This worked example follows a small three-helix protein, a minibinder of 63 residues, as its sequence is altered step by step against one target: the Mth938-like domain-containing protein from Alphaproteobacteria.

Target sequence: MIQMNINLSPVTVKEYQFIQTYGDETFRISDIRYEGSVIVFPKKTIQWGVVSPESITIDSLKPIIFGSEKIRILLIGCGQEYKNLEQGIDSELRNHGIFCEWMNTGAACRTFNVLMAEARDAAAALIAI

Starting binder sequence: MSEAEEAFRRIANSPGSPSERLRRVLEFFVEQVEAEGTLTPDDREFIRALKSLIRFLEEEEAQ

Modelled complex:
Amino acid sequence: MIQMNINLSPVTVKEYQFIQTYGDETFRISDIRYEGSVIVFPKKTIQWGVVSPESITIDSLKPIIFGSEKIRILLIGCGQEYKNLEQGIDSELRNHGIFCEWMNTGAACRTFNVLMAEARDAAAALIAI
Amino acid sequence: MSEAEEAFRRIANSPGSPSERLRRVLEFFVEQVEAEGTLTPDDREFIRALKSLIRFLEEEEAQ
Repeated sequence: MIQMNINLSPVTVKEYQFIQTYGDETFRISDIRYEGSVIVFPKKTIQWGVVSPESITIDSLKPIIFGSEKIRILLIGCGQEYKNLEQGIDSELRNHGIFCEWMNTGAACRTFNVLMAEARDAAAALIAI
Repeated sequence: MSEAEEAFRRIANSPGSPSERLRRVLEFFVEQVEAEGTLTPDDREFIRALKSLIRFLEEEEAQ
């Protein structure tokens, strides 16, 4: 039998997080409810003190840059609608080996789940909507 | 998890480079949107994000 066994896939790792729902200023992530903005890592979620895209700074992203999990891809969920913010944040993240992409929060949640299905070293910084 | 999310997971575990697998995810999603005939703003943002990630991965793979 040549059929590949899907159980060899990393997608079944119980420690990897998936975003289940969002809205009403909350997220449900791997059966845990979080109120307000969050940073979602492959294996943990922390509160994020940012409530608008204009308040995003390198300081607010330090948990991703200097945290315990090594992150290569950062998704930034800007809230209800995409905002194009050119403030040198992308360049600074690139200096730390981190590719960054900005989008609305809903798109960021979906993209994060795709990356977790591939077991990628990705995080999502999400403004609650 | 929707049937589409299950399909995405199957594609993510298929053979190929990371960029090739992500391109298959994008192609599958576009097919679903075309079948439904509706492209929401969230769908557009997701497609743009996938294209950006594919380009990034292709550049890394070419190094």

No laboratory test stands behind what follows; a structure prediction model supplies every structure and every stated effect on binding.

In the starting design, the third helix does most of the work. Its middle is greasy: Leu53 lies against the target's Ile73, Phe99 and Leu115, Phe56 covers Ile73 and Phe99, and Phe46 rests on Arg110, Thr111 and Val114. Polar contacts surround this strip. Arg48 forms a salt bridge with the target's Glu101 and hydrogen-bonds to the backbone of Trp102, Ser52 also hydrogen-bonds to Glu101, and Glu45 holds the backbone of Asn104. Asp42 bonds to Asn104, Asp43 pairs with Arg110, and Glu60 pairs with Arg72. The other two helices add less: Ala12 touches the target's Ala117 and Glu118, Val25 meets Val114, and Phe29 lies along Arg110.

Each variant below is compared with the current lead, which at first is this starting design.

## Variant 1: L53W

The substitution falls in the middle of helix 3, where the binder's Leu53 fills a nonpolar patch made by the target's Ile73, Phe99 and Leu115. Tryptophan is also largely nonpolar, but much bulkier.

The L53W variant's grip on the target is predicted to be far looser than before, and the lead stays as it was. The model finds no reliable placement for Trp53, so no new contacts can be read. The likely reason is size: a patch that suits leucine may not have room for an indole ring.

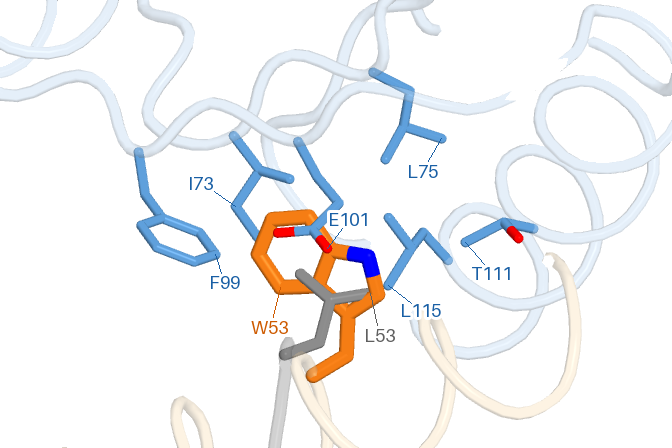
Close-up of L53W, with the old side chain in gray, the new one in orange, and the target's Ile73, Leu75, Phe99, Glu101, Thr111 and Leu115 in blue. Each close-up shows one of several predicted models, with close polar atoms joined by dashes; only those that persist from model to model count as bonds in the text.

## Variant 2: V25T and F29L

Both substitutions sit on helix 2. In the lead, Val25 touches the target's Val114, and Phe29 lies along Arg110.

Variant V25T, F29L on the binder; predicted affinity decreased relative to the current lead, which is kept. The binder shifts on the target. Thr25 now touches Glu118 and Leu29 meets Val114, while the binder's Leu22 gains Leu115, Glu118 and Arg120. In exchange, Ala12 loses Ala117 and Phe46 loses Val114. Threonine is more polar than valine and so perhaps a poorer partner for Val114, but the pair does not show which change matters.

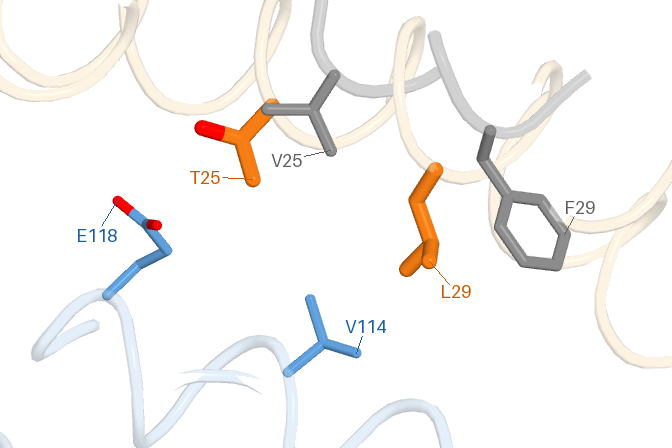
Close-up of V25T and F29L, with the old binder laid onto the new pose and the target's Val114 and Glu118 drawn.

## Variant 3: A12V and A49E

Two small side chains are enlarged. Ala12, on helix 1, touches the target's Ala117 and Glu118; Ala49, on helix 3, touches Met103.

Binding of this binder to the target, given A12V and A49E, is predicted to drop sharply, so the lead is unchanged. Neither new residue has a dependable position in the model. Glu49 would bring a charge to a spot where alanine met the nonpolar Met103, which may be part of the trouble, though Val12 cannot be cleared.

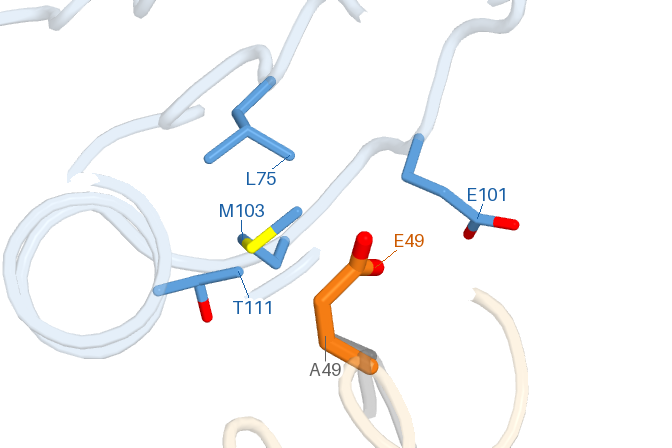
Close-up of A49E, with the target's Leu75, Glu101, Met103 and Thr111 drawn.

## Variant 4: P41K and D42Q

These neighbors open helix 3. Pro41 makes only slight contact with the target's Asn104, whereas Asp42 hydrogen-bonds to that same residue.

Engineered into the current lead, the P41K and D42Q pair is predicted to preserve binding to the target at about the same level; it is not carried forward. Lys41 forms a salt bridge with the target's Glu81. Gln42 hydrogen-bonds to Tyr22 and Arg110 and rests on Gly106, Ala107 and Arg110, but its bond to Asn104 is gone. New contacts and a lost one may roughly cancel.

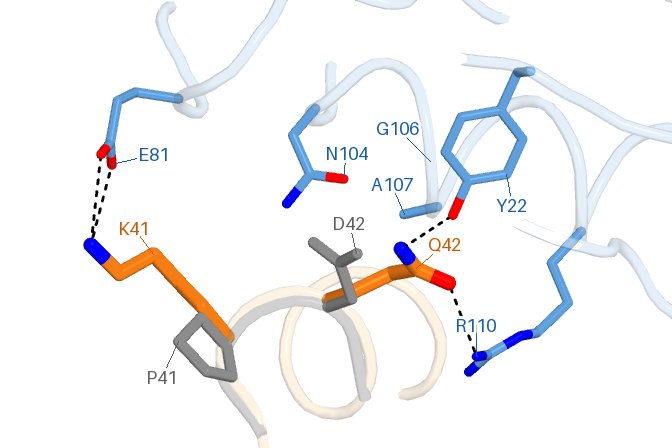
Close-up of P41K and D42Q, with the target's Tyr22, Glu81, Asn104, Gly106, Ala107 and Arg110 drawn.

## Variant 5: L22K and R48L

One substitution adds a positive charge and the other removes one. Leu22, on helix 2, lightly touches the target's Val114 and Glu118. Arg48, on helix 3, holds Glu101 by a salt bridge and the backbone of Trp102 by a hydrogen bond.

If L22K and R48L are introduced, the predicted verdict for binding is severe impairment, and the lead stands. Lys22 lies against Glu118 and Ala119, but Leu48 has no lasting contact. The pose moves: the binder's Phe29 gains Val114, while Ala12 loses Ala117 and Leu53 loses Ile73. Leucine cannot replace arginine's charge opposite Glu101, a plausible contributor, though the two changes are not separated.

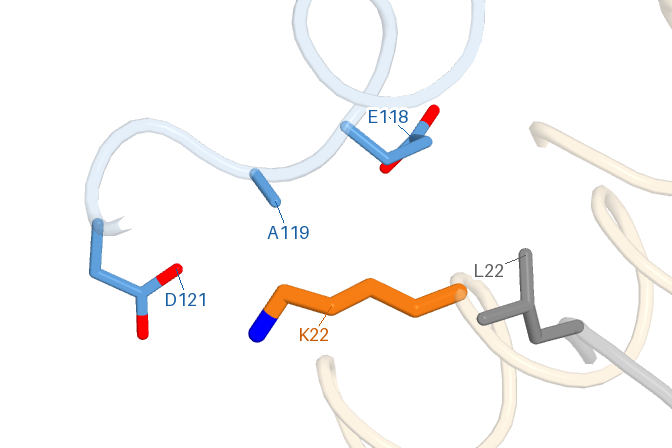
Close-up of L22K, with the old binder laid onto the new pose and the target's Glu118, Ala119 and Asp121 drawn.

## Variant 6: D43S

Asp43, near the start of helix 3, forms a salt bridge with the target's Arg110. Serine is small and polar but carries no charge.

The D43S change is predicted to be roughly neutral for binding, and the lead is retained. Ser43 makes no steady contact with the target, while the neighboring Asp42 gains a hydrogen bond to Tyr22. That new bond may partly make up for the lost salt bridge.

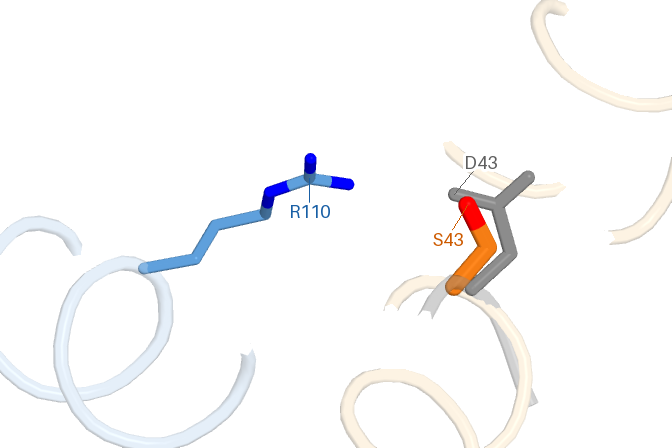
Close-up of D43S, with the target's Arg110 drawn.

## Variant 7: P41K and D42T

Positions 41 and 42 change together again, from the same lead as before: Pro41 with its slight contact to the target's Asn104, and Asp42 with its hydrogen bond there. Lysine returns at 41, now beside threonine.

The P41K, D42T variant's grip on the target is predicted to be tighter than before, and it becomes the current lead. Lys41 again pairs with Glu81. Thr42 keeps the hydrogen bond to Asn104 and also touches Gly106 and Ala107, and the binder's Arg9 now reaches the target's Leu8. With Lys41 present in both pairs, threonine is predicted to outdo glutamine at 42, perhaps because it keeps the Asn104 bond. Lys41 has not been tested alone.

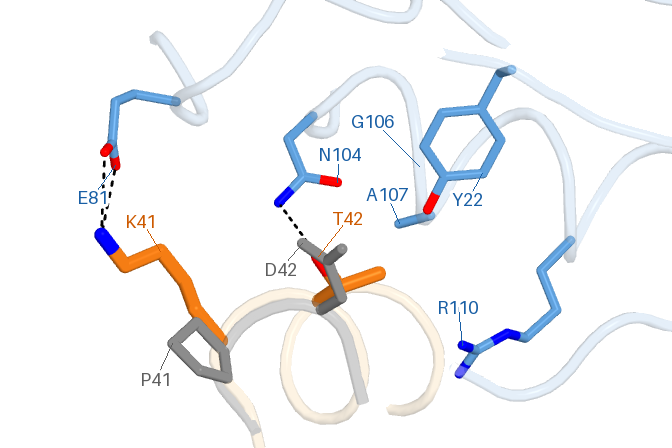
Close-up of P41K and D42T, with the target's Tyr22, Glu81, Asn104, Gly106, Ala107 and Arg110 drawn.

## Variant 8: E5W

Glu5 is near the start of helix 1 and touches the target's Ile6. Tryptophan replaces its charge with a large aromatic surface.

Variant E5W on the binder; predicted affinity about matched to the current lead, which remains in place. Trp5 covers the target's Phe18, Asn113 and Ala117, and the binder's Phe8 gains Val114, while Arg9 lets go of Leu8. The contacts do not explain why a larger contact surface brings no predicted gain.

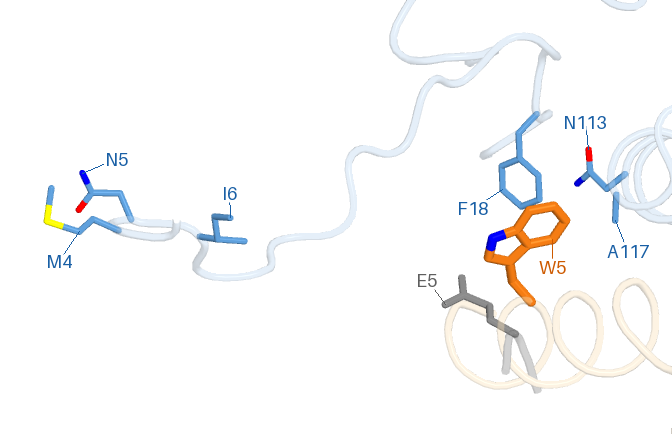
Close-up of E5W, with the target's Met4, Asn5, Ile6, Phe18, Asn113 and Ala117 drawn.

## Variant 9: F46R and A49Y

These positions lie one turn apart on helix 3. Phe46 rests on the target's Arg110, Thr111 and Val114; Ala49 touches Met103.

Binding of this binder to the target, given F46R and A49Y, is predicted to fall steeply, and the lead is unchanged. The model cannot settle either side chain. Arg46 would bring a positive charge toward the target's own Arg110, a likely source of repulsion, but Tyr49 may be equally at fault.

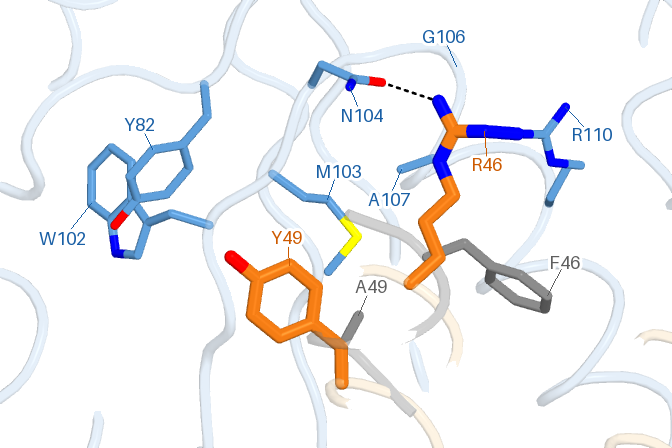
Close-up of F46R and A49Y, with the target's Tyr82, Trp102, Met103, Asn104, Gly106, Ala107 and Arg110 drawn.

## Variant 10: E60A

Glu60, near the end of helix 3, forms a salt bridge with the target's Arg72. Alanine removes the charge and most of the side chain.

Engineered into the current lead, the E60A mutation is predicted to leave binding to the target about where it was, and it is not adopted. Ala60 has no steady partner. Elsewhere the binder's Phe8 gains Val114, Arg9 trades Leu8 for Phe18, and Ala12 gains Glu118. The Arg72 salt bridge therefore seems to be worth little here.

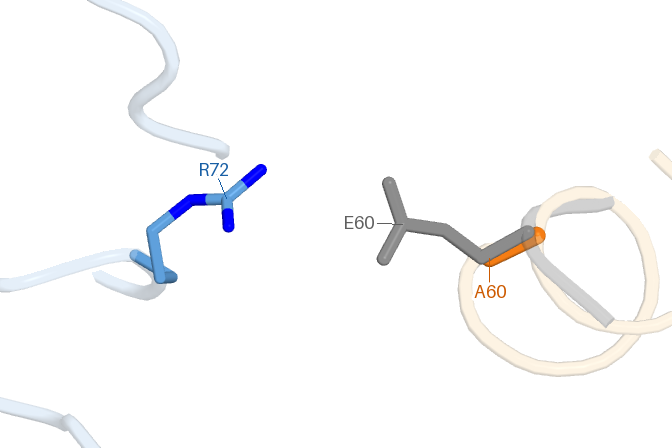
Close-up of E60A, with the target's Arg72 drawn.

## Variant 11: F56L and L57A

Both residues are in the last part of helix 3. Phe56 covers the target's Ile73 and Phe99; Leu57 only grazes Arg120. Both side chains become smaller.

If F56L and L57A are introduced, the predicted verdict for binding is improvement, and the pair joins the lead. Leu56 still meets both Ile73 and Phe99, while Ala57 makes no steady contact. The binder's Phe8 gains Val114 and Ala12 gains Glu118, but Arg9 loses Leu8 and Leu53 loses Phe99. Leucine is evidently nonpolar enough to hold the patch, yet the contacts do not show where the gain comes from, or which change brings it.

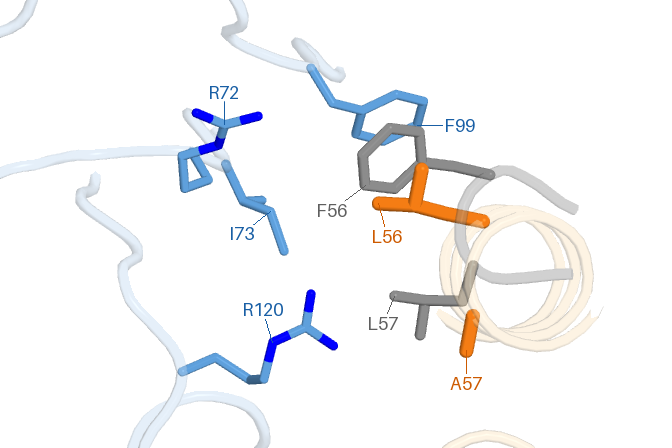
Close-up of F56L and L57A, with the target's Arg72, Ile73, Phe99 and Arg120 drawn.

## Variant 12: E31A and E45D

Glu31, on helix 2, has no steady contact with the target. Glu45, on helix 3, touches Tyr82 and Asn104 and hydrogen-bonds to the backbone of Asn104. Aspartate keeps the charge on a shorter side chain.

The E31A and E45D change is predicted to be close to neutral for binding, so the lead holds. Asp45 keeps the bond to the Asn104 backbone and touches Met103 instead of Tyr82. The binder's Leu53 regains Phe99, and Ser52 no longer rests on Glu101. The retained acid probably explains much of the tolerance at 45.

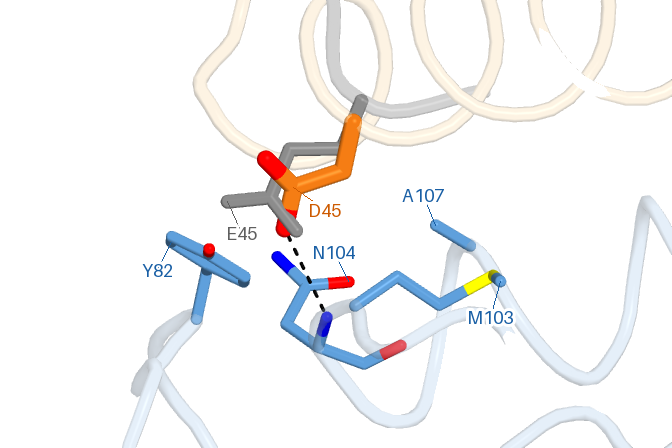
Close-up of E45D, with the target's Tyr82, Met103, Asn104 and Ala107 drawn.

## Variant 13: E45A and F46W

Position 45 changes again, this time losing its acid, and its neighbor Phe46, which rests on the target's Arg110, Thr111 and Val114, becomes tryptophan.

The E45A, F46W variant's grip on the target is predicted to be far looser than before, and the lead is kept. Ala45 makes only faint contact and loses the bond to the Asn104 backbone. Trp46 touches Arg110 and Thr111, with a hydrogen bond to Thr111, but misses Val114. The pose shifts, and helix 1 loses Phe8's contact with Val114 and Ala12's with Ala117 and Glu118. Alanine's side chain cannot hydrogen-bond, a likely part of the loss, but Trp46 may share the blame.

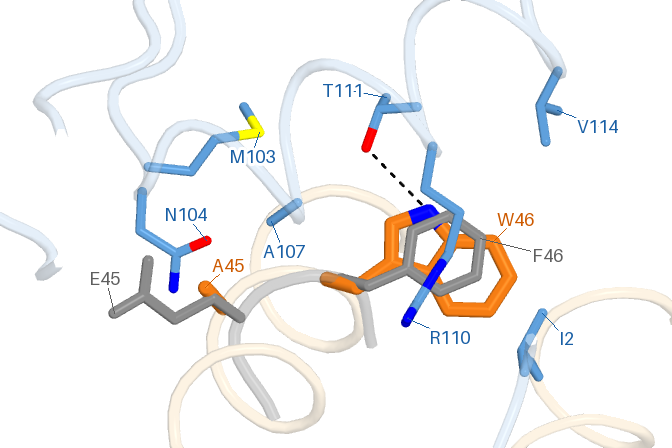
Close-up of E45A and F46W, with the target's Ile2, Met103, Asn104, Ala107, Arg110, Thr111 and Val114 drawn.

## Variant 14: F29V

Phe29, on helix 2, lies along the target's Arg110. Valine is nonpolar too, but smaller and not aromatic.

Variant F29V on the binder; predicted affinity increased relative to the current lead, and the substitution is carried forward. Val29 has no steady contact with the target, and the only gain is between the binder's Phe8 and Asn113. As a single change, F29V earns the predicted credit, but the contacts do not explain it.

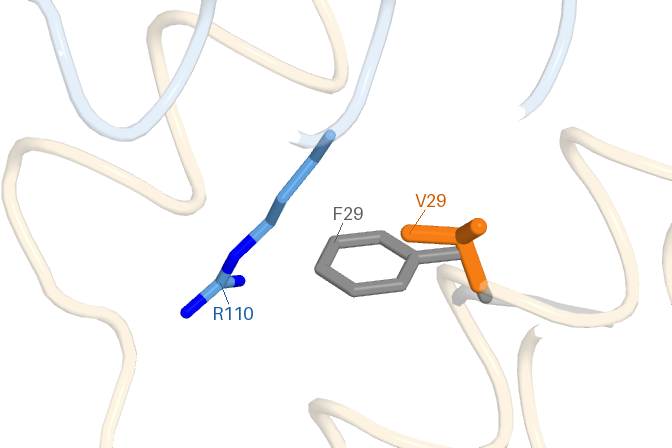
Close-up of F29V, with the target's Arg110 drawn.

## Variant 15: L22A and D43P

Leu22, on helix 2, lightly touches the target's Val114 and Glu118. Asp43, on helix 3, pairs with Arg110.

Binding of this binder to the target, given L22A and D43P, is predicted to drop heavily, leaving the lead as it was. Neither new residue can be placed with confidence. Loss of the Asp43 charge alone seems an unlikely cause, since serine there was predicted to be tolerated in an earlier lead. Proline's rigid backbone or the smaller side chain at 22 could each matter, and the pair cannot separate them.

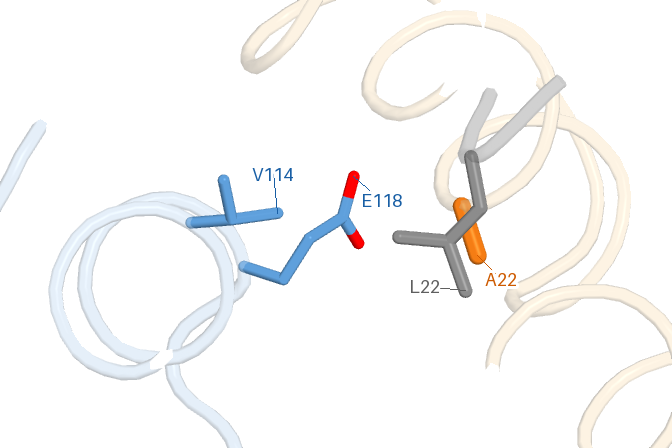
Close-up of L22A, with the variant laid onto the earlier design's pose and the target's Val114 and Glu118 drawn.

## Variant 16: F8Y and L50F

Phe8, on helix 1, touches the target's Asn113 and Val114. Leu50, on helix 3, also meets Val114.

Engineered into the current lead, the F8Y and L50F pair is predicted to loosen binding to the target, and it is set aside. Tyr8 adds Arg110 to its contacts and Phe50 adds Thr111. However, Thr42 loses its hydrogen bond to Asn104, and Glu45 loses its bond to that residue's backbone. Those polar losses may outweigh the added surface.

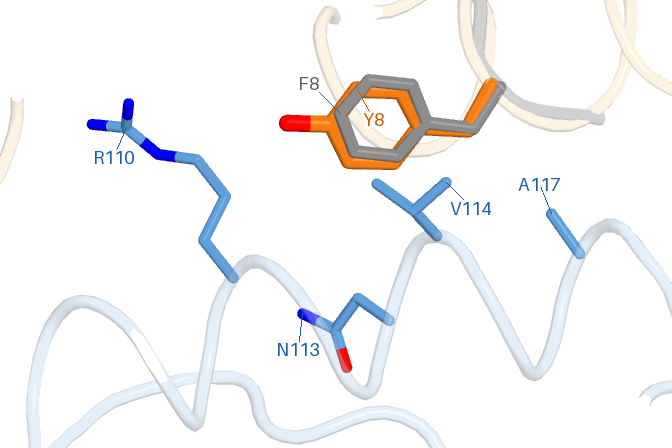
Close-up of F8Y, with the target's Arg110, Asn113, Val114 and Ala117 drawn.

## The best design

The best design overall is variant 14, which carries F29V, P41K, D42T, F56L and L57A. It is predicted to bind far better than the starting design, and the model is confident of its interface.

Final binder sequence: MSEAEEAFRRIANSPGSPSERLRRVLEFVVEQVEAEGTLTKTDREFIRALKSLIRLAEEEEAQ

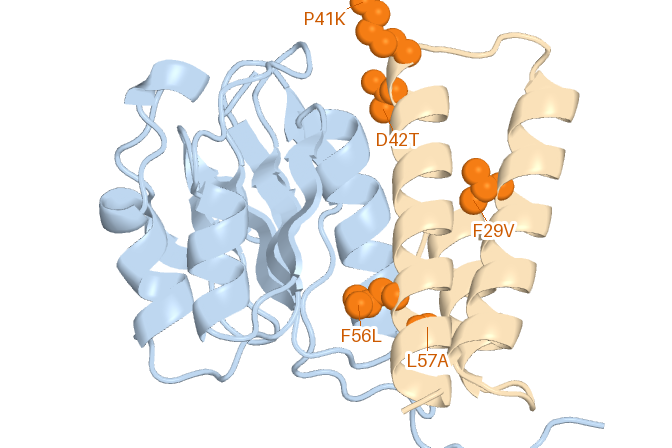
The whole final complex, with the target in pale blue, the binder in pale orange, and the side chains that differ from the start shown as orange spheres.

## What this target wants from a binder

The predictions favor a third helix with a nonpolar core and well-placed polar groups around it. At 53, leucine suits the patch around the target's Ile73 and Leu115, and tryptophan alone is predicted to be very costly. At 56, leucine and phenylalanine reach the same two residues, Ile73 and Phe99; leucine belongs to the better design, though it arrived with L57A. Phenylalanine at 46 and alanine at 49 are the safe choices: every replacement tried at either was predicted to be far worse, always as part of a pair.

Around that core, position 45 wants an acid to hold the backbone of Asn104, and glutamate and aspartate both do so. Arginine at 48 answers the target's Glu101, and its one replacement, leucine, came with a heavy predicted loss in a pair. At 42, threonine is favored over glutamine when lysine is at 41, where it can pair with Glu81; lysine's own share is unknown. Position 43 accepts aspartate or serine, while proline is a risk, seen only alongside L22A.

On the other helices, valine is favored over phenylalanine at 29. Small alanine at 12, valine at 25, leucine at 22 and phenylalanine at 8 are best left alone, although the evidence against changing them comes only from pairs. Positions 5 and 60 look permissive. Above all, the predictions advise against adding bulk or charge to the middle of helix 3, and against counting contacts as if each were a gain: a wider touch at 5 brought no predicted benefit, and a lost one at 29 came with an improvement.